# A minibinder against an actinomycete ArsR/SmtB regulator

The target was a metalloregulator ArsR/SmtB family transcription factor from Actinomycetes.

Target sequence: MDADSRCGRHVESPYVELAVEVFSMLADATRVRIVLALADGELAVNDLAERVGKSPAAVSQHLAKLRLARVVSTRQEGTRVFYRLMNEHARQLVADAIFQAEHQLGGTPAHHHGEASDADRTA

Starting binder: MSSSAKQFRELKSAFKKALNYYRRLLDDDGGDGDDDDIKTARDYEKAYEYLKRNFPGFPDSFIILAIIQ

Here is the predicted structure of the unmutated complex.
């Protein structure tokens, strides 16, 4: 175990700021729902808005942030843009966070059921 | 507490002002609603590039972090 090398490099990792970008992106319920909605494929903004229960304008702002943080990428088809996850780790982190939330509330782990009962959590 | 936190808040404020400026300036695309996300993405990119040019002492990741928080 090479504690000398790993300890110093972990603390000074050049990826720390990028990791913080990912966590900051996921510190918003609407953006978490967008990531979950894109887990199965690409969607246009109006479809995303319907799925997450927000206006297309509000979703567009979240998508612009997600795009800048390189979590989503776009494909243009005529006048429409389709969004897809570019970073699979965001989906994994969201799933893990939901699993952790279920454990904190003392519920039976329901990971991967798609019906996690954490919708009414207060921030 | 931290001077980095103060700089971070100043960067967020500058971003919001720049975004507002480009939103108004580039609003001639007047789309049917289907273009709202395209226009929004352009406004965000323009404001981000403005920050990179006017705050060159900050790493790219720090600027992006200020935008997404």
């Amino acid at each position: 175990m090479d504690a000398d090398s790993r300890c110093g490099r972990h603390v000074e990792s050049p990826y720390v700021e990028l990791a913080v970008e990912v966590f900051s992106m996921l510190a918003d319920a609407t953006r978490v729902r967008i990531v979950l909605a894109l887990a199965d494929g690409e969607l246009a903004v109006n479809d995303l808005a319907e799925r997450v229960g927000k206006s297309p304008a509000a979703v567009s702002q979240h998508l612009a942030k997600l795009r800048l943080a390189r979590v989503v990428s776009t494909r243009q088809e005529g006048t429409r843009v389709f969004y897809r996850l570019m970073n699979e780790h965001a989906r994994q982190l969201v799933a893990d966070a939901i699993f952790q939330a279920e454990h904190q509330l003392g519920g039976t782990p329901a990971h991967h059921h798609g019906e996690a009962s954490d919708a009414d959590r207060t921030a | 507490m931290s001077s980095s936190a103060k700089q971070f808040r100043e960067l967020k404020s500058a971003f919001k002002k720049a975004l507002n400026y480009y939103r108004r300036l580039l609003d001639d695309d007047g789309g049917d609603g289907d273009d709202d996300d395209i226009k929004t993405a352009r406004d965000y990119e323009k404001a981000y590039e403005y920050l990179k040019r006017n705050f060159p002492g900050f790493p790219d990741s720090f600027i992006i972090l200020a935008i997404i928080q």

All structures and binding changes were computed, and none was confirmed by measurement.

## Glutamate 10 to alanine, aspartate 36 to glutamate, isoleucine 68 to valine

In the starting binder, the first template, Glu10 made no steady contact, Asp36 grazed target Ser60, and Ile68 packed against target Ser24, Met25 and Lys65. Following these mutations, predicted binding was greatly reduced. No reliable pose emerged to explain why, and the template stayed.

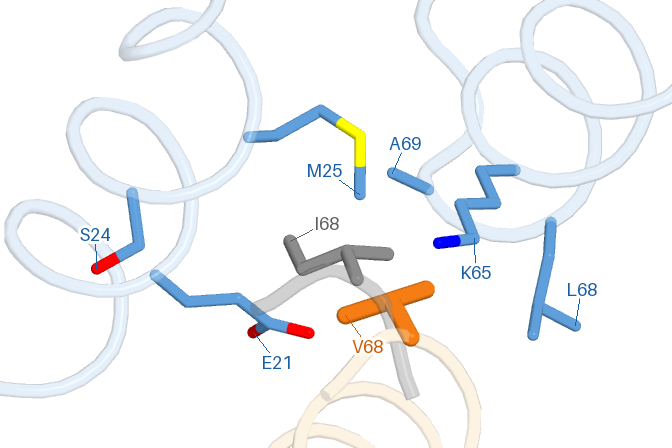
Isoleucine 68 to valine near target Ser24, Met25 and Lys65, with the old side chain gray, the new orange and target residues blue. In every panel, a dashed line is a polar contact in that particular model; a bond that most other predictions lack is treated as absent in the text.

## Serine 4 to arginine, isoleucine 38 to leucine, serine 61 to arginine

Ser4 was off the interface, Ile38 lay against target Val81, and Ser61 brushed target Glu17 and Glu21. This variant was a stronger predicted binder and became the template. Arg4 stayed clear, Leu38 kept Val81, and Arg61 packed on target Leu18 and Glu21. A long, positive side chain plausibly suited that acidic patch, though its contribution was not isolated.

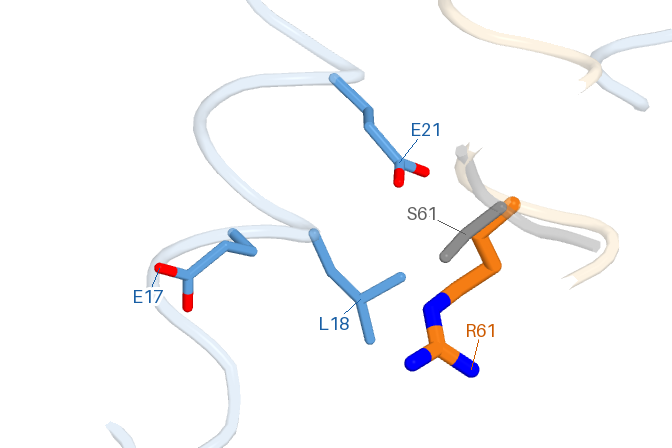
Serine 61 to arginine beside target Glu17, Leu18 and Glu21.

## Methionine 1 to proline, lysine 6 to arginine, alanine 41 to methionine

Met1 and Lys6 had no stable contacts, and Ala41 just reached target Ala64. The prediction came out better, making this the template. Among the new residues only Met41 met the target, at Arg67 and Val81, perhaps filling space that alanine left empty. Binder Asp34 also gained hydrogen bonds to target Val45 and Asn46.

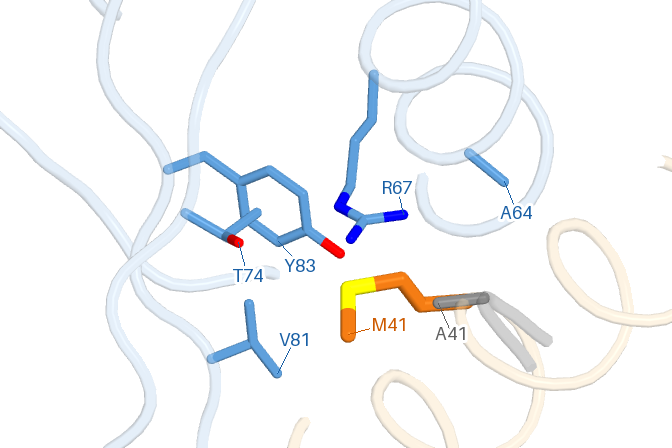
Alanine 41 to methionine near target Ala64, Arg67 and Val81.

## Aspartate 37 to glutamine, leucine 38 to alanine, arginine 42 to tryptophan

Asp37 packed on target Val45 and Tyr83 and hydrogen-bonded to Ser60 and Tyr83. Leu38 touched target Gln76 and Val81, while Arg42 skimmed Gln76. Under these mutations, predicted affinity fell sharply, and the template stood. The complex could not be modelled confidently; losing both a hydroxyl-binding carboxylate and a hydrophobic contact may have been responsible.

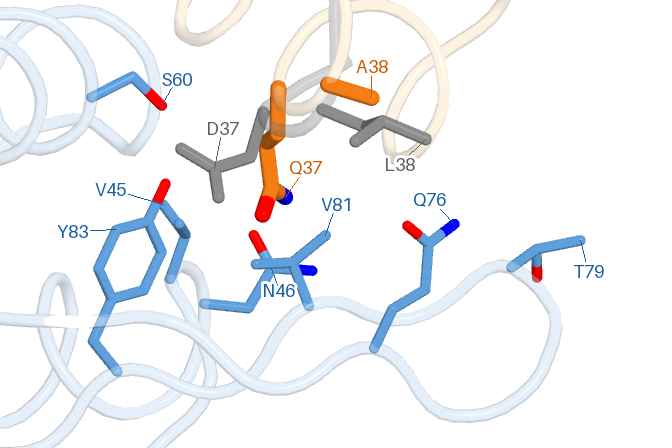
Aspartate 37 to glutamine and leucine 38 to alanine near target Ser60, Val81 and Tyr83.

## Aspartate 35 to tyrosine, aspartate 37 to glutamate, glutamate 45 to methionine

Asp35 grazed target Thr79, Asp37 bridged target Ser60 and Tyr83, and Glu45 formed a salt bridge with target Arg67. Predicted affinity was badly compromised, so the variant was dropped. Tyr35 packed on target Ala57 and Ser60, and Met45 on Leu68. Glu37 kept the Tyr83 hydrogen bond but lost Ser60. The added packing apparently could not replace that bond and the salt bridge.

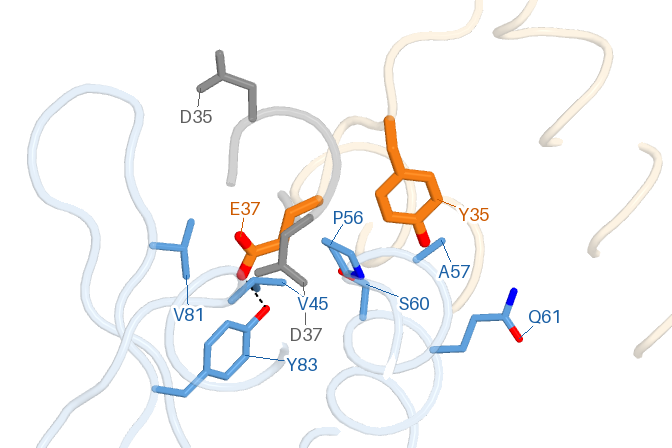
Aspartate 37 to glutamate and aspartate 35 to tyrosine near target Ala57, Ser60 and Tyr83.

## Leucine 38 to valine, leucine 65 to histidine

Leu38 rested on target Gln76 and Val81, and Leu65 on target Glu21. Introducing these mutations decreased predicted affinity, and neither was kept. His65 retained Glu21, but Val38 scarcely reached Val81, suggesting that valine was too short.

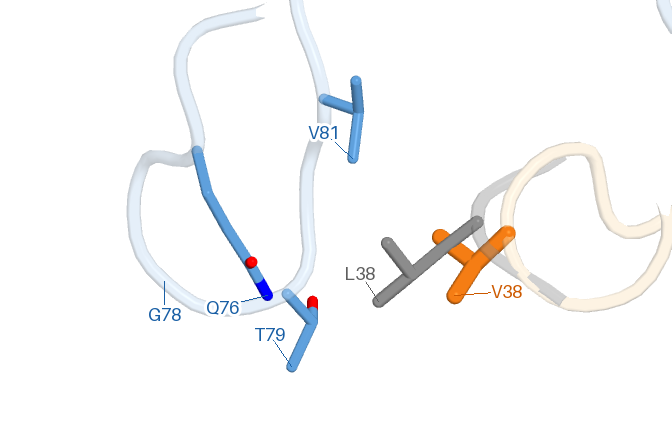
Leucine 38 to valine beside target Gln76 and Val81.

## Aspartate 35 to arginine, isoleucine 68 to valine

Asp35 lightly touched target Thr79, and Ile68 contacted target Ser24 and Met25. Following the mutations, predicted binding was enhanced, and this became the template. Arg35 packed on Thr79, Val68 kept both partners, and binder Met41 gained target Thr74. Arginine's reach may have helped, although the mutations were not separated.

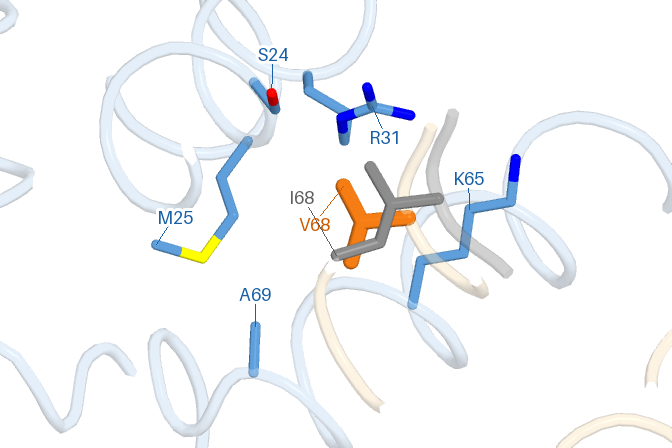
Isoleucine 68 to valine beside target Ser24 and Met25.

## Phenylalanine 8 to leucine, asparagine 20 to alanine, arginine 35 to threonine

Phe8 and Asn20, in the binder's first helix, had no steady target contacts; Arg35 leaned on target Thr79. The variant was a far weaker predicted binder and was discarded. It had no dependable pose, leaving open whether the cause lay at the interface or within the binder's fold.

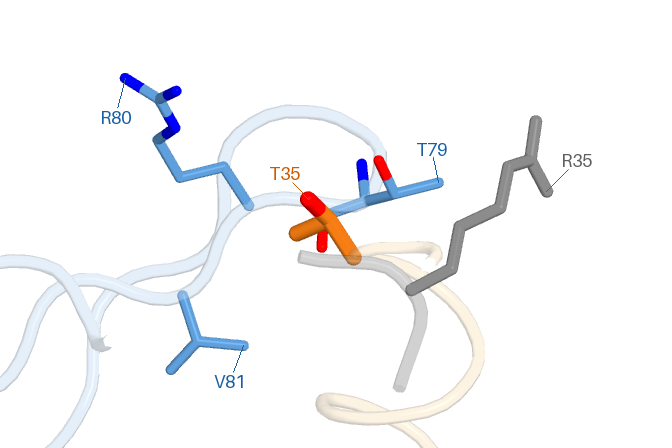
Arginine 35 to threonine, overlaid on the template's pose, near target Thr79, Arg80 and Val81.

## Glycine 33 to asparagine, arginine 35 to threonine, aspartate 60 to glutamate

Gly33 brushed target Val45 and Asn46, Arg35 met target Thr79, and Asp60 was free. The prediction was worse, and the template remained. Asn33 and Thr35 made no stable contacts, while Glu60 grazed target Arg70. Binder Asp34 lost its salt bridge to target Arg80, and Asp37 its bond to target Ser60, suggesting that the start of the binder's second helix had loosened.

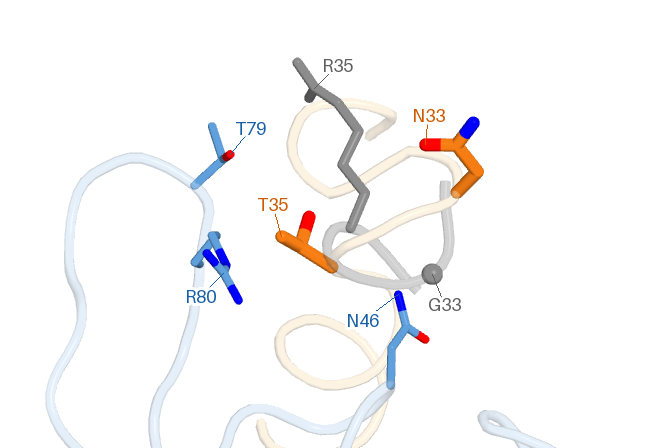
Arginine 35 to threonine and glycine 33 to asparagine near target Asn46, Thr79 and Arg80.

## Glycine 33 to asparagine, arginine 35 to threonine, lysine 46 to arginine

Gly33 and Arg35 had those same contacts, and Lys46 had none. Under this combination, computed affinity dropped steeply, and the template was retained. No new residue engaged the target. The binder shifted, and its Asp37 lost the bond to target Ser60 and packing on Tyr83, which probably contributed.

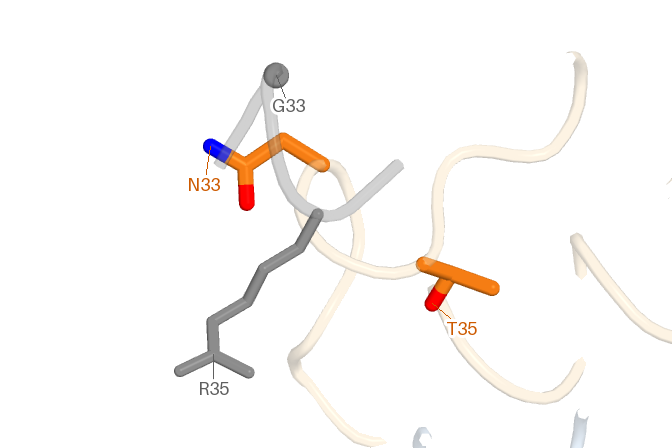
Arginine 35 to threonine and glycine 33 to asparagine, with the template overlaid on the new pose and no target residue close enough to draw.

## Aspartate 37 to serine, methionine 41 to aspartate, phenylalanine 62 to arginine

Asp37 bonded to target Ser60 and Tyr83, Met41 packed on target Arg67, Thr74 and Val81, and Phe62 lacked a partner. Predicted affinity was severely compromised, and the variant was set aside. No convincing pose formed. Serine may have been too short, and a charge at 41 poorly suited to nonpolar packing.

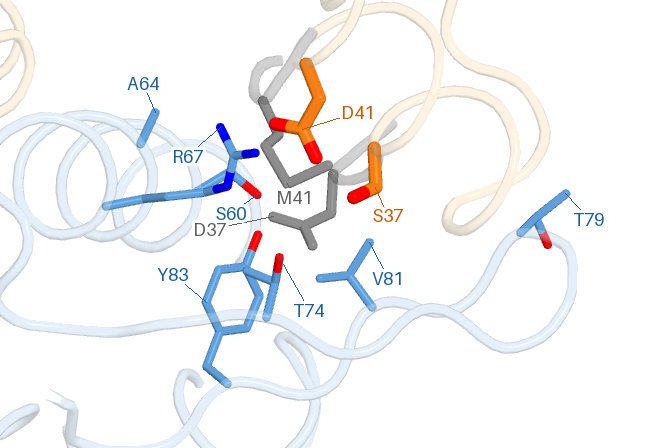
Aspartate 37 to serine and methionine 41 to aspartate, overlaid on the template's pose, near target Ser60, Arg67, Val81 and Tyr83.

## Aspartate 34 to valine, leucine 38 to isoleucine, valine 68 to isoleucine

Asp34 paired with target Arg80, Leu38 covered target Gln76, Thr79 and Val81, and Val68 touched target Ser24 and Met25. Introducing these mutations lowered predicted affinity, leaving the template in place. Val34 lost the salt bridge and Ile38 kept only Val81. Those losses seemingly outweighed Ile68's added packing on target Lys65 and backbone hydrogen bond to target Arg31.

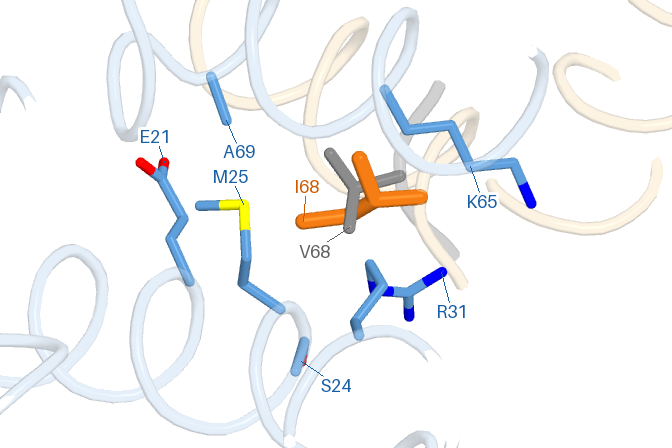
Valine 68 to isoleucine near target Ser24, Met25, Arg31 and Lys65.

## Glycine 33 to tryptophan, aspartate 37 to glycine, isoleucine 67 to tyrosine

Gly33 skimmed target Val45 and Asn46, Asp37 held target Ser60 and Tyr83, and Ile67 packed on target Leu68. Following these mutations, predicted binding was much reduced, and none was carried forward. The pose was indeterminate. Glycine removed the carboxylate and may have weakened the helix, while either aromatic could have crowded the interface.

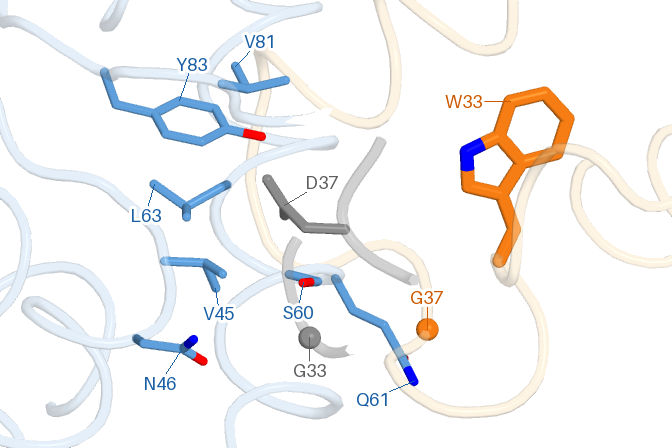
Aspartate 37 to glycine and glycine 33 to tryptophan, overlaid on the template's pose, near target Val45, Asn46, Ser60 and Tyr83.

## Glycine 33 to asparagine, arginine 35 to threonine

Gly33 bordered target Val45 and Asn46, and Arg35 packed on target Thr79. Set against the template, this variant was a weaker predicted binder and was dropped. Asn33 made no steady contact and Thr35 only grazed Thr79, perhaps for lack of reach. The pair alone was thus unfavorable, though their separate effects remained unknown.

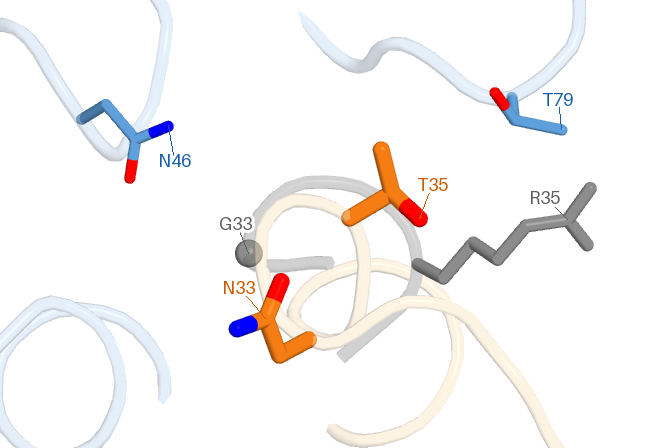
Glycine 33 to asparagine and arginine 35 to threonine near target Asn46 and Thr79.

## Leucine 26 to glutamate, phenylalanine 62 to glutamate

Neither Leu26, in a loop, nor Phe62, in the third helix, steadily touched the target. The prediction was roughly equivalent, and the template stayed. Both glutamates also stood clear, which probably explained the tolerance for charge.

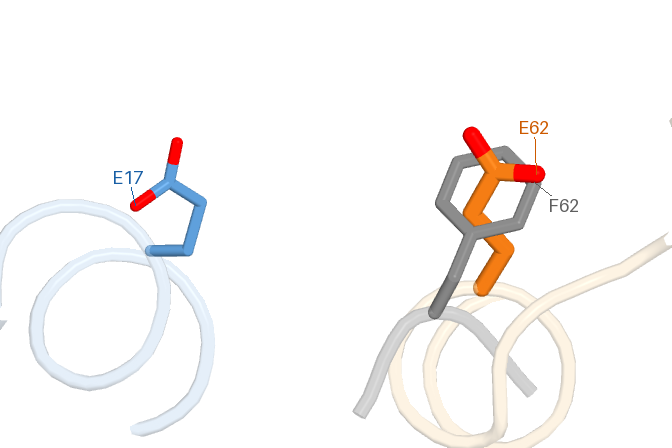
Phenylalanine 62 to glutamate near target Glu17.

## Arginine 42 to serine, tyrosine 48 to leucine, isoleucine 64 to leucine

Arg42 brushed target Gln76, Tyr48 packed on target Leu68, and Ile64 on target Leu68 and Ala69. Under these mutations, predicted affinity went down, and the variant was rejected. Ser42 lost contact, while both leucines kept their partners. However, binder Ile67 came off Leu68 and Arg35 off target Thr79, hinting at a poorer overall fit.

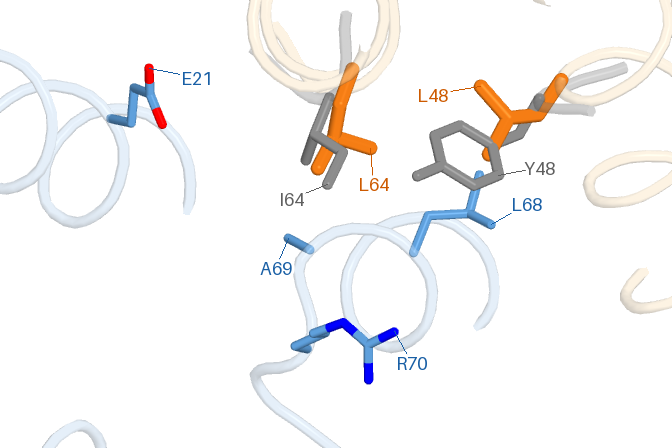
Isoleucine 64 to leucine and tyrosine 48 to leucine around target Leu68 and Ala69.

## Aspartate 32 to glutamate, glycine 33 to aspartate, arginine 61 to serine

Asp32 was free, Gly33 grazed target Val45 and Asn46, and Arg61 packed on target Leu18 and formed a salt bridge with Glu21. Predicted affinity was compromised, so the template stood. Neither new acid engaged, and Ser61 merely packed on Glu21. Binder Asp34 also lost target Arg80, and Asp37 its bond to target Ser60, so the cost may have come from both ends of the interface.

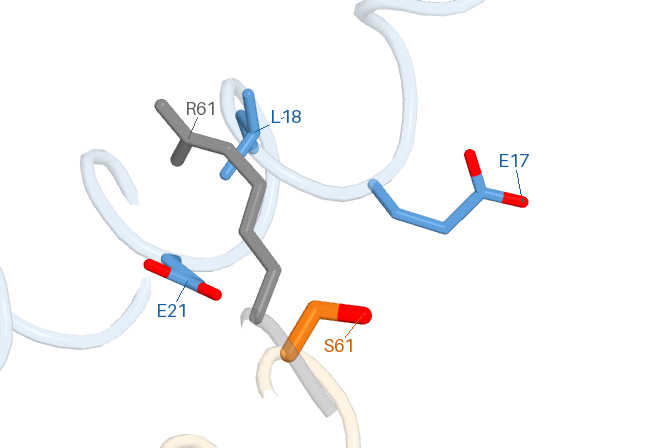
Arginine 61 to serine beside target Glu17, Leu18 and Glu21.

## Glutamate 49 to alanine, glycine 57 to glutamine

Glu49, in the second helix, and Gly57, in a loop, had no stable target contacts. Introducing the mutations left predicted affinity about unchanged, and the template was kept. Both new residues remained off the interface, probably explaining the indifference.

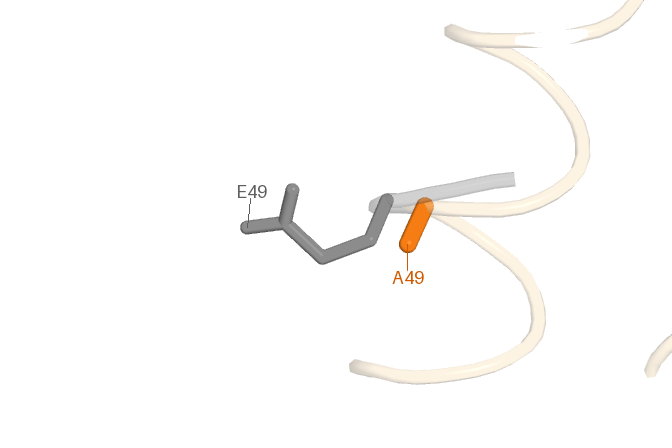
Glutamate 49 to alanine, with no target residue close enough to draw.

## What the predictions favor against this target

The best design was the template completed by aspartate 35 to arginine and isoleucine 68 to valine. Its predicted binding far exceeded that of the starting binder, with a confidently modelled interface.

Final binder: PSSRARQFRELKSAFKKALNYYRRLLDDDGGDGDRDDLKTMRDYEKAYEYLKRNFPGFPDRFIILAIVQ

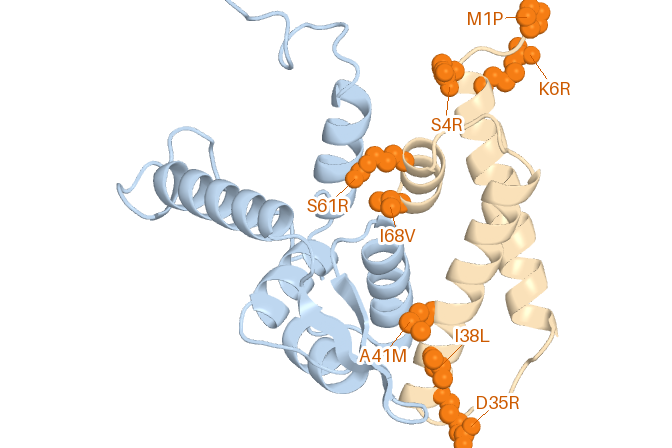
The final complex, with the target pale blue, the binder pale orange and side chains that differ from the start as orange spheres.

Although mutations were always tested in groups, the predictions favored charged and polar anchors around nonpolar packing. The binder's second helix supplied acids at 34 and 45 for target Arg80 and Arg67, and Asp37 for the hydroxyls of target Ser60 and Tyr83. Leu38 and Met41 gave nonpolar reach toward target Val81, with Arg35 extending to Thr79.

Binder Tyr44, Tyr48, Ile64 and Ile67 surrounded target Leu68 with aromatic and aliphatic surface. In the third helix, Arg61 offered length and positive charge for target Leu18 and Glu21, and a branched aliphatic residue at 68 covered target Ser24 and Met25.

The predictions argued most strongly against replacing Asp37, since every variant that did so fared far worse. Variants that replaced Gly33, shortened Arg35, Leu38 or Met41, or removed a salt-bridging side chain were also disfavored.